# Nanobody design against a LuxR-related regulator

The target is a LuxR C-terminal-related transcriptional regulator from Epilithonimonas.

Target sequence: MMNFIALWDKFMLVEQKSSICNIKQLKRYPYFYNQLVSSYPELTTGQLQFCAMLRLNFTTKEIANYTNISVRSVETRKNRLRKLMNIPSDVDLNKWMMDF

Starting nanobody, numbered sequentially along the chain: QVQLQESGGGLVQAGGSLRLSCAASGQIDSIKTMGWFRQAPGKEREFVALILRRRGSTYYADSVQGRFTISRDNAETTVYLQMNSLKPEDTAVYYCAASSYPPTFTTPLYDYWGQGTQVTVSS

This is the structural model for those sequences.
Amino acid sequence: MMNFIALWDKFMLVEQKSSICNIKQLKRYPYFYNQLVSSYPELTTGQLQFCAMLRLNFTTKEIANYTNISVRSVETRKNRLRKLMNIPSDVDLNKWMMDF
Amino acid sequence: QVQLQESGGGLVQAGGSLRLSCAASGQIDSIKTMGWFRQAPGKEREFVALILRRRGSTYYADSVQGRFTISRDNAETTVYLQMNSLKPEDTAVYYCAASSYPPTFTTPLYDYWGQGTQVTVSS
């Protein structure tokens, strides 16, 4: 719960220059969390936060800066997510999370 | 609830093409994702392609990327799988599947399934 509020504030600050303060996407945030947990109950809190950043279209560099870890560590977390969720290698994770 | 009916399977030579169809009927308003899985003898059912009914976004398994195209009709009740450049390893029973949300690549996350249509690719 707390991680989604923090990501909401980040989303509003980072993306305010675009019309991505799209109320329709924001209204879907509670459904995203519930669907993610229901579909993938083994996700850790850190992995849920990571998925939320991908849905908000954070780049690898933005995630690294926000979480204070290396770009290489972010790529490792992306690879773990692909394996856990059986995501094909050519799928854009940000796009897929935004479709979720 | 929702009924899915596949058609279009058959026997084709390697390099050939087939087009599969899946018609959805019943209470389909809640269906957000439709897709295709396939199962070869002795193997587990595997993801092939999916499409979001309303948004139209598509996703493909690595093994079919560039050869298969999933699409839907204007009424969003039928999905198609155009299979080009077919290989013997594409031989399988192809299943249509539907889910209310979200777009997923694994069989347990799909609520509705068709009975399957056989595709056989000979060399």

All structures and binding effects described here come from computation rather than measurement.

## The CDR3 and CDR2 loops

The first mutant combines Y101L, F105Y and T106H in the binder's CDR3. Tyr101 grazes the target's Gln35, Phe105 lies against its Asn86, Ile87, Pro88 and Trp96, and Thr106 rests on its Asn86. The mutant ranks far lower than the start. No reliable binding pose emerges, and the blame cannot be assigned to any one substitution.

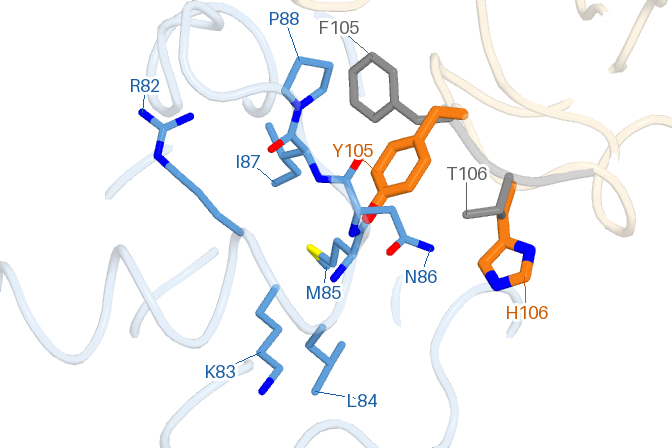
F105Y and T106H overlaid on the starting pose near target residues Arg82 to Pro88, with old side chains gray, new ones orange and the target blue. In every panel, a dashed line is a polar contact in that particular model; the text follows the consensus of the predictions, so the two can differ.

In CDR2, L52K puts a lysine in place of a leucine that leans on the target's Asp99. This is expected to hurt badly. The model cannot place the mutant with confidence, although lysine could in principle pair with aspartate. Perhaps the site needs leucine's compact, nonpolar shape more than another charge.

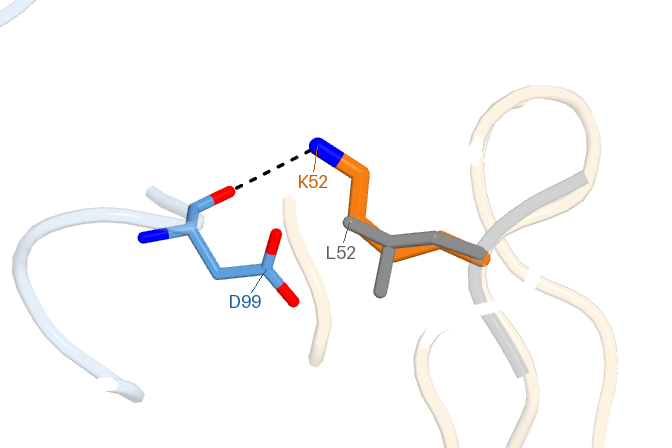
L52K beside the target's Asp99.

Y101L is next paired with P102L. Tyr101 only brushes the target's Gln35, while Pro102 sits against its Phe100. Together they rank far below the start, with no dependable pose. Losing proline's rigid ring could loosen CDR3, but Y101L may also be responsible.

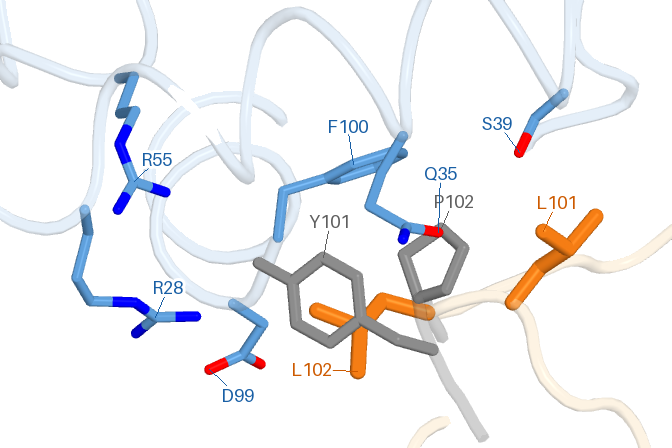
Y101L and P102L, with target residues including Gln35, Ser39 and Phe100.

S57L and T106M alter both loops, replacing a serine that hydrogen-bonds to the target's Asp99 and the threonine touching its Asn86. The pair is expected to hurt severely, and the binding pose becomes uncertain. Leucine cannot supply serine's hydrogen bond, a plausible cause that this double mutant does not isolate.

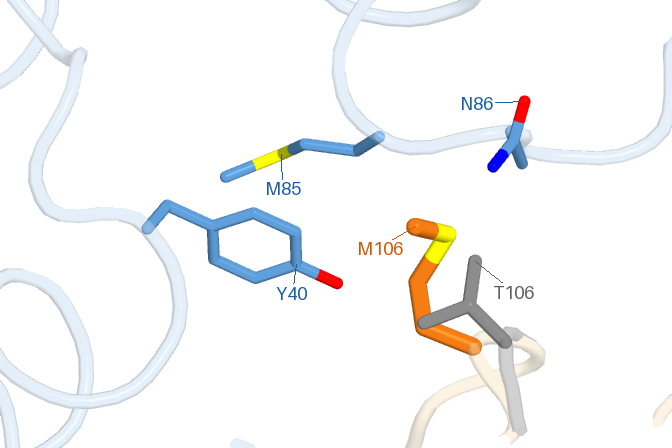
T106M overlaid on the starting pose, near the target's Tyr40, Met85 and Asn86.

## Around the target's Asp99

The next mutant carries K32R in CDR1 and R55K in CDR2. Lys32 has no steady partner. Arg55 forms a salt bridge with the target's Asp99 and a hydrogen bond to its Met98 backbone, but lies near the like charge of its Arg28. The mutant ranks higher and becomes the running best.

Arg32 now hydrogen-bonds to the target's Tyr31 and Asp99 backbone, while Lys55 keeps the Asp99 and Met98 bonds without the close approach to Arg28. Added bonding, reduced repulsion or both may explain the gain.

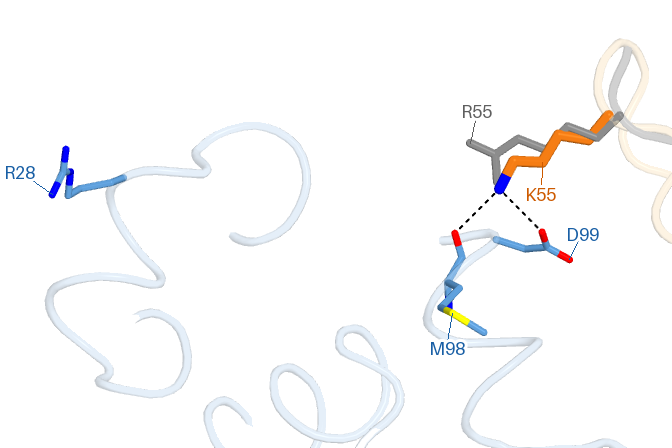
R55K with the target's Arg28, Met98 and Asp99.

Y59F removes the hydroxyl from CDR2's Tyr59, which lies against the target's Val91, Trp96 and Asp99 and hydrogen-bonds to Asp99 and the Lys95 backbone. The result ranks far lower than the running best and has no trustworthy pose. Since the ring is retained, the hydroxyl's bonds are probably central to this position.

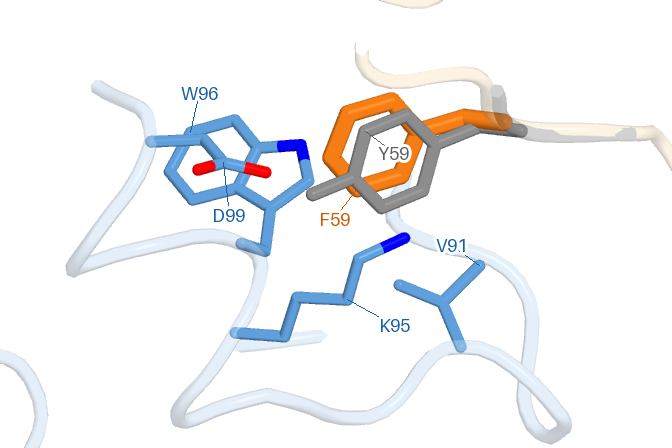
Y59F among the target's Val91, Lys95, Trp96 and Asp99.

S57R, Y59I and F105L come together. Ser57 and Tyr59 both hydrogen-bond to the target's Asp99, and Phe105 nestles against its Ile87, Pro88 and Trp96. The combination is expected to hurt greatly. The model finds no convincing arrangement, and losing the Tyr59 hydroxyl might be enough to explain that, whatever the other substitutions do.

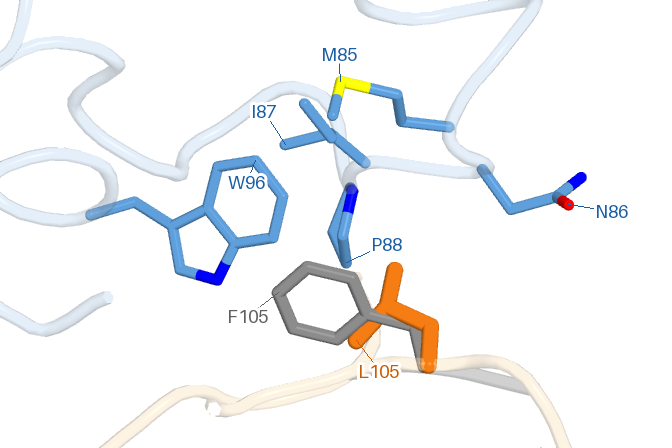
F105L overlaid on the running best's pose, by target residues Met85 to Pro88 and Trp96.

Y59W offers a larger ring where tyrosine meets the target's Val91, Lys95, Trp96 and Asp99. It ranks far lower, leaving the pose unresolved. Tryptophan can donate a hydrogen bond, but from a different place on the ring, so it probably cannot reproduce tyrosine's geometry.

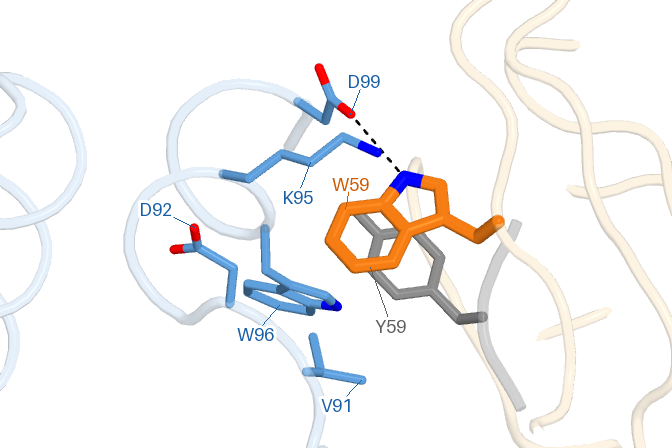
Y59W with the target's Val91, Asp92, Lys95, Trp96 and Asp99.

Y59L exchanges the same tyrosine, with its ring contacts and its bond to the target's Asp99, for a smaller aliphatic side chain. This too is expected to hurt heavily, and no clear pose forms. Hydrophobicity alone seems insufficient where both a ring and a well-placed hydroxyl are in use.

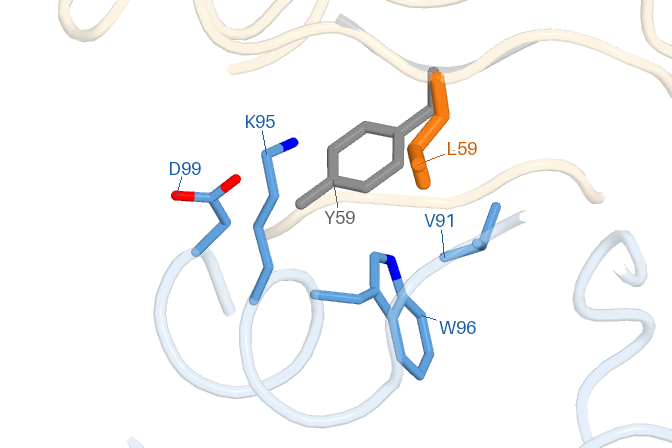
Y59L overlaid on the running best's pose, near the target's Val91, Lys95, Trp96 and Asp99.

## Near the target's Tyr40 and Asn86

T106R puts a long, positive side chain in CDR3 where threonine touches only the target's Asn86. It is expected to help, and the running best now includes it.

Arg106 lies along the target's Tyr40, forms a salt bridge with Glu42, and hydrogen-bonds to Asn86 and the Leu84 backbone. The binder's Thr104 also gains a hydrogen bond to Tyr40. Arginine's length and branched, charged tip likely engage partners beyond threonine's reach.

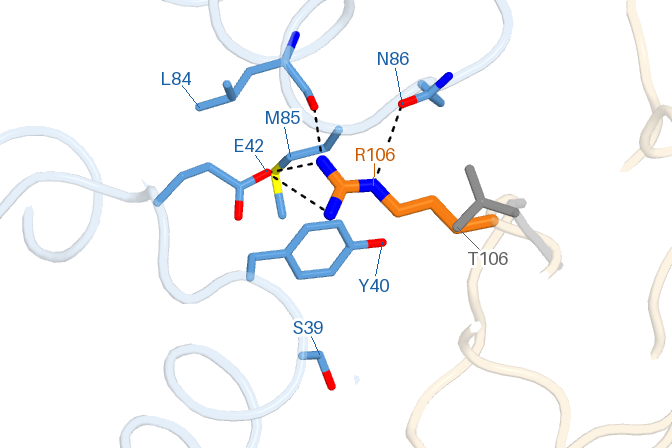
T106R with target residues including Tyr40, Glu42, Leu84 and Asn86.

T104G removes the side chain of the binder's Thr104, which hydrogen-bonds to the target's Tyr40. The mutant ranks higher and is carried forward.

Gly104 scarcely meets Tyr40, but the binder's Phe105 gains a backbone hydrogen bond to the target's Asn86, and its Leu109 now reaches Tyr40. Glycine may let the loop settle more closely, repaying the lost bond through its neighbours.

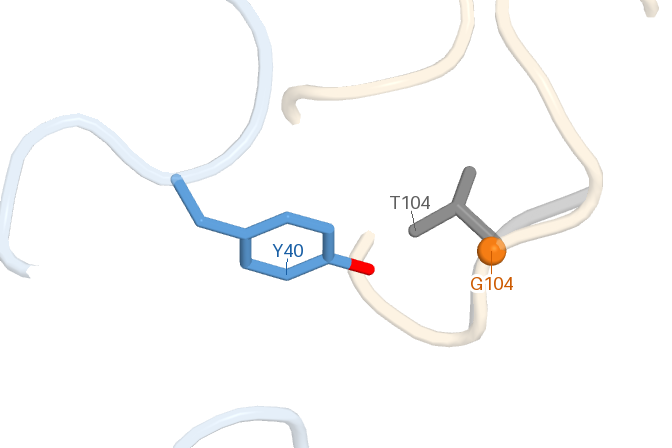
T104G beside the target's Tyr40.

## Contacts and side positions in CDR2 and CDR3

K55N replaces the CDR2 lysine that rests against the target's Asp99 and forms a salt bridge with it. This mutant ranks lower. Asn55 still hydrogen-bonds to Asp99, but the charge pairing is gone, and the binder's Arg32 loses its bond to the Asp99 backbone. A neutral amide appears to be a poorer partner here than a positive charge.

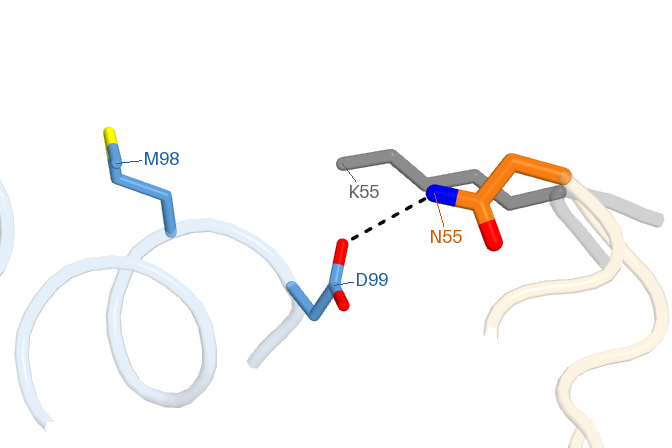
K55N with the target's Met98 and Asp99.

T107A trims a CDR3 threonine that has no lasting contact with the target. The ranking is essentially unchanged, and the running best keeps threonine. Alanine makes no steady contact either, which suggests that this side chain contributes little.

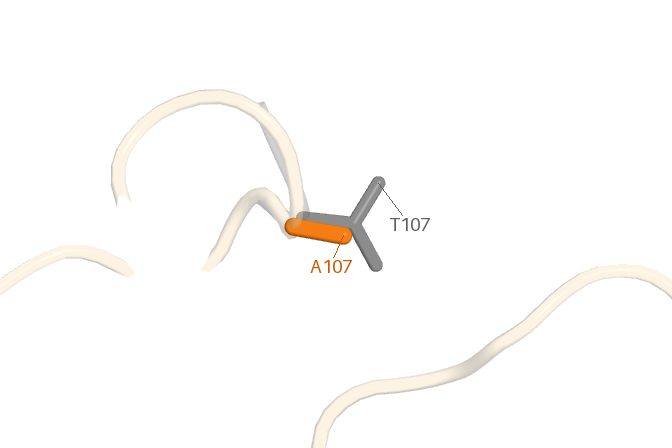
T107A, with no target residue near enough to be drawn.

Y59K, P102H and F105L are then combined. Tyr59 contacts the target's Val91, Trp96 and Asp99, Pro102 its Gln35 and Phe100, and Phe105 its Trp96 and the stretch from Asn86 to Pro88. The mutant falls far down the ranking, without a credible pose. Every replacement of Tyr59 has fared this way, so the separate costs of P102H and F105L remain unknown.

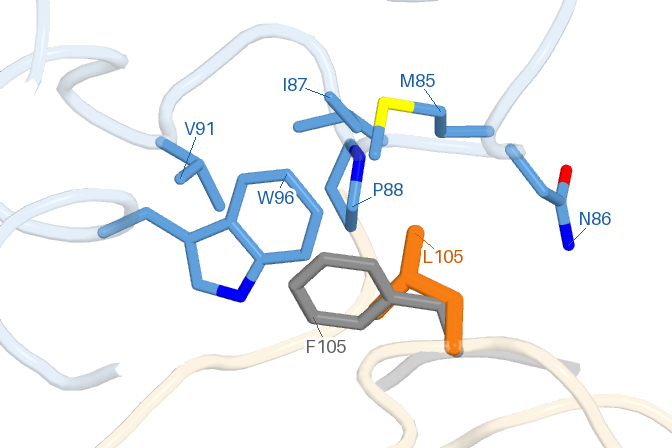
F105L overlaid on the running best's pose, with target residues Met85 to Pro88, Val91 and Trp96.

## Toward the target's Tyr31 and Ser39

L109F enlarges a CDR3 leucine that sits against the target's Ser39 and Tyr40. It is expected to hurt substantially. Phe109 touches the same residues, but the binder's framework Phe47 leaves the target's Pro88, and the backbone hydrogen bonds from binder Pro103 to target Trp96 and from binder Phe105 to target Asn86 disappear. The bulkier ring probably shifts the nanobody out of its fit.

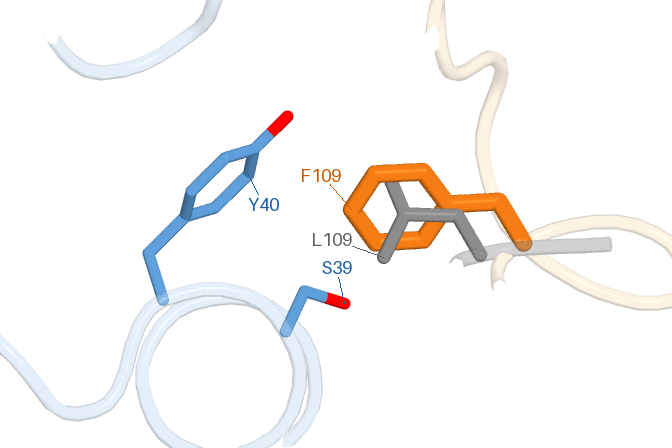
L109F against the target's Ser39 and Tyr40.

R32S and R106K replace two binder arginines. Arg32 bonds to the target's Tyr31 and Asp99 backbone, while Arg106 contacts its Tyr40 and Asn86 and pairs with its Glu42. The mutant ranks far lower.

Ser32 has no steady partner. Lys106 touches the target's Met85 and Asn86 and bonds to its Leu84 backbone, but misses Tyr40 and Glu42. The binder's Tyr101 gains contact with the target's Gln35, while Pro103 loses its backbone bond to Trp96. Keeping a positive charge at 106 does not preserve the salt bridge here, though either substitution could drive the drop.

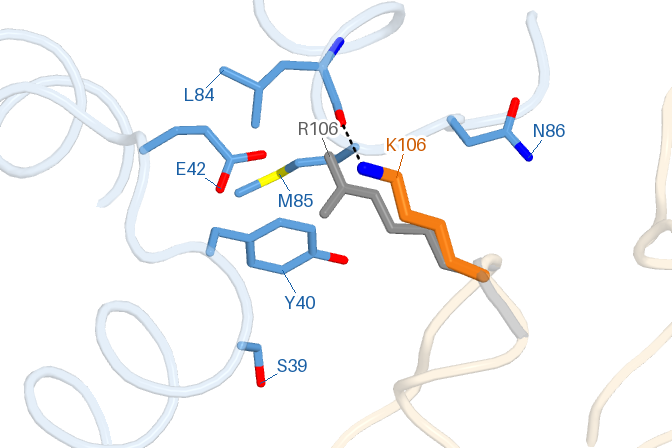
R106K with target residues including Tyr40, Glu42, Leu84, Met85 and Asn86.

Y101R, T107A and P108S all fall in CDR3. Tyr101 skims the target's Gln35, Ser38 and Ser39, and neither Thr107 nor Pro108 makes steady contact. The combination ranks higher and becomes the running best.

Arg101 hydrogen-bonds to the target's Ser39, Ala107 and Ser108 remain uninvolved, and Phe105 loses its backbone bond to the target's Asn86. T107A alone made little difference, so the new bond is a plausible source of the gain, but P108S could also contribute by relaxing the loop.

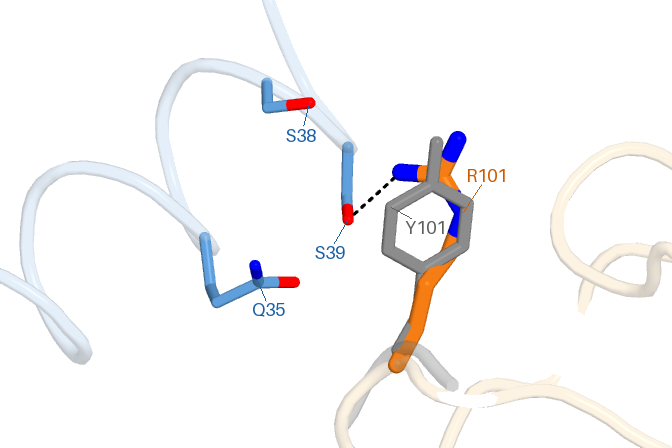
Y101R with the target's Gln35, Ser38 and Ser39.

## The whole interface

This last mutant is the best overall, carrying K32R, R55K, Y101R, T104G, T106R, T107A and P108S. It ranks far higher than the start, and its interface is predicted with confidence.

Final sequence: QVQLQESGGGLVQAGGSLRLSCAASGQIDSIRTMGWFRQAPGKEREFVALILRRKGSTYYADSVQGRFTISRDNAETTVYLQMNSLKPEDTAVYYCAASSRPPGFRASLYDYWGQGTQVTVSS

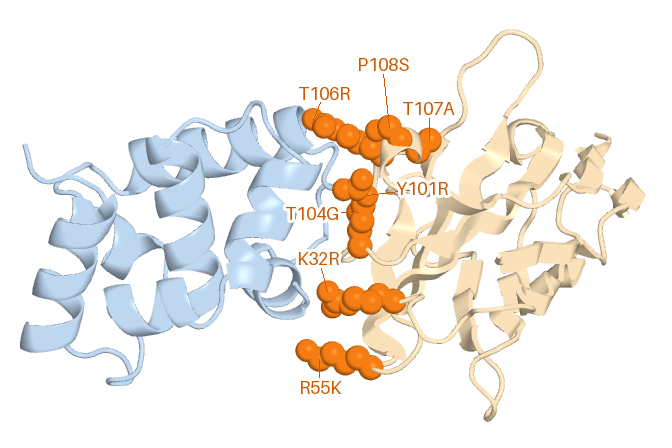
The final complex, with the target pale blue, the binder pale orange and the side chains that differ from the start as orange spheres.

The predictions favor a binder that surrounds the target's Asp99, with hydroxyls from Ser57 and Tyr59, a positive charge at 55, leucine at 52, and Arg32 bridging the Asp99 backbone and the target's Tyr31. Tyr59 has the strongest support, since no tested replacement is tolerated.

The target's Pro88, Val91, Trp96 and Phe100 offer nonpolar surface, covered by the binder's Phe47, Tyr59, Pro102, Pro103 and Phe105. Pro102, Phe105 and Ser57 are changed only in combinations, so their individual importance is less certain. Toward the target's Ser39, Tyr40 and Glu42, the predictions favor arginine at 106, glycine at 104, leucine at 109 and possibly arginine at 101. Position 107 accepts threonine or alanine.

They argue against replacing Tyr59, putting lysine at 52, removing the charge at 55 or adding aromatic bulk at 109.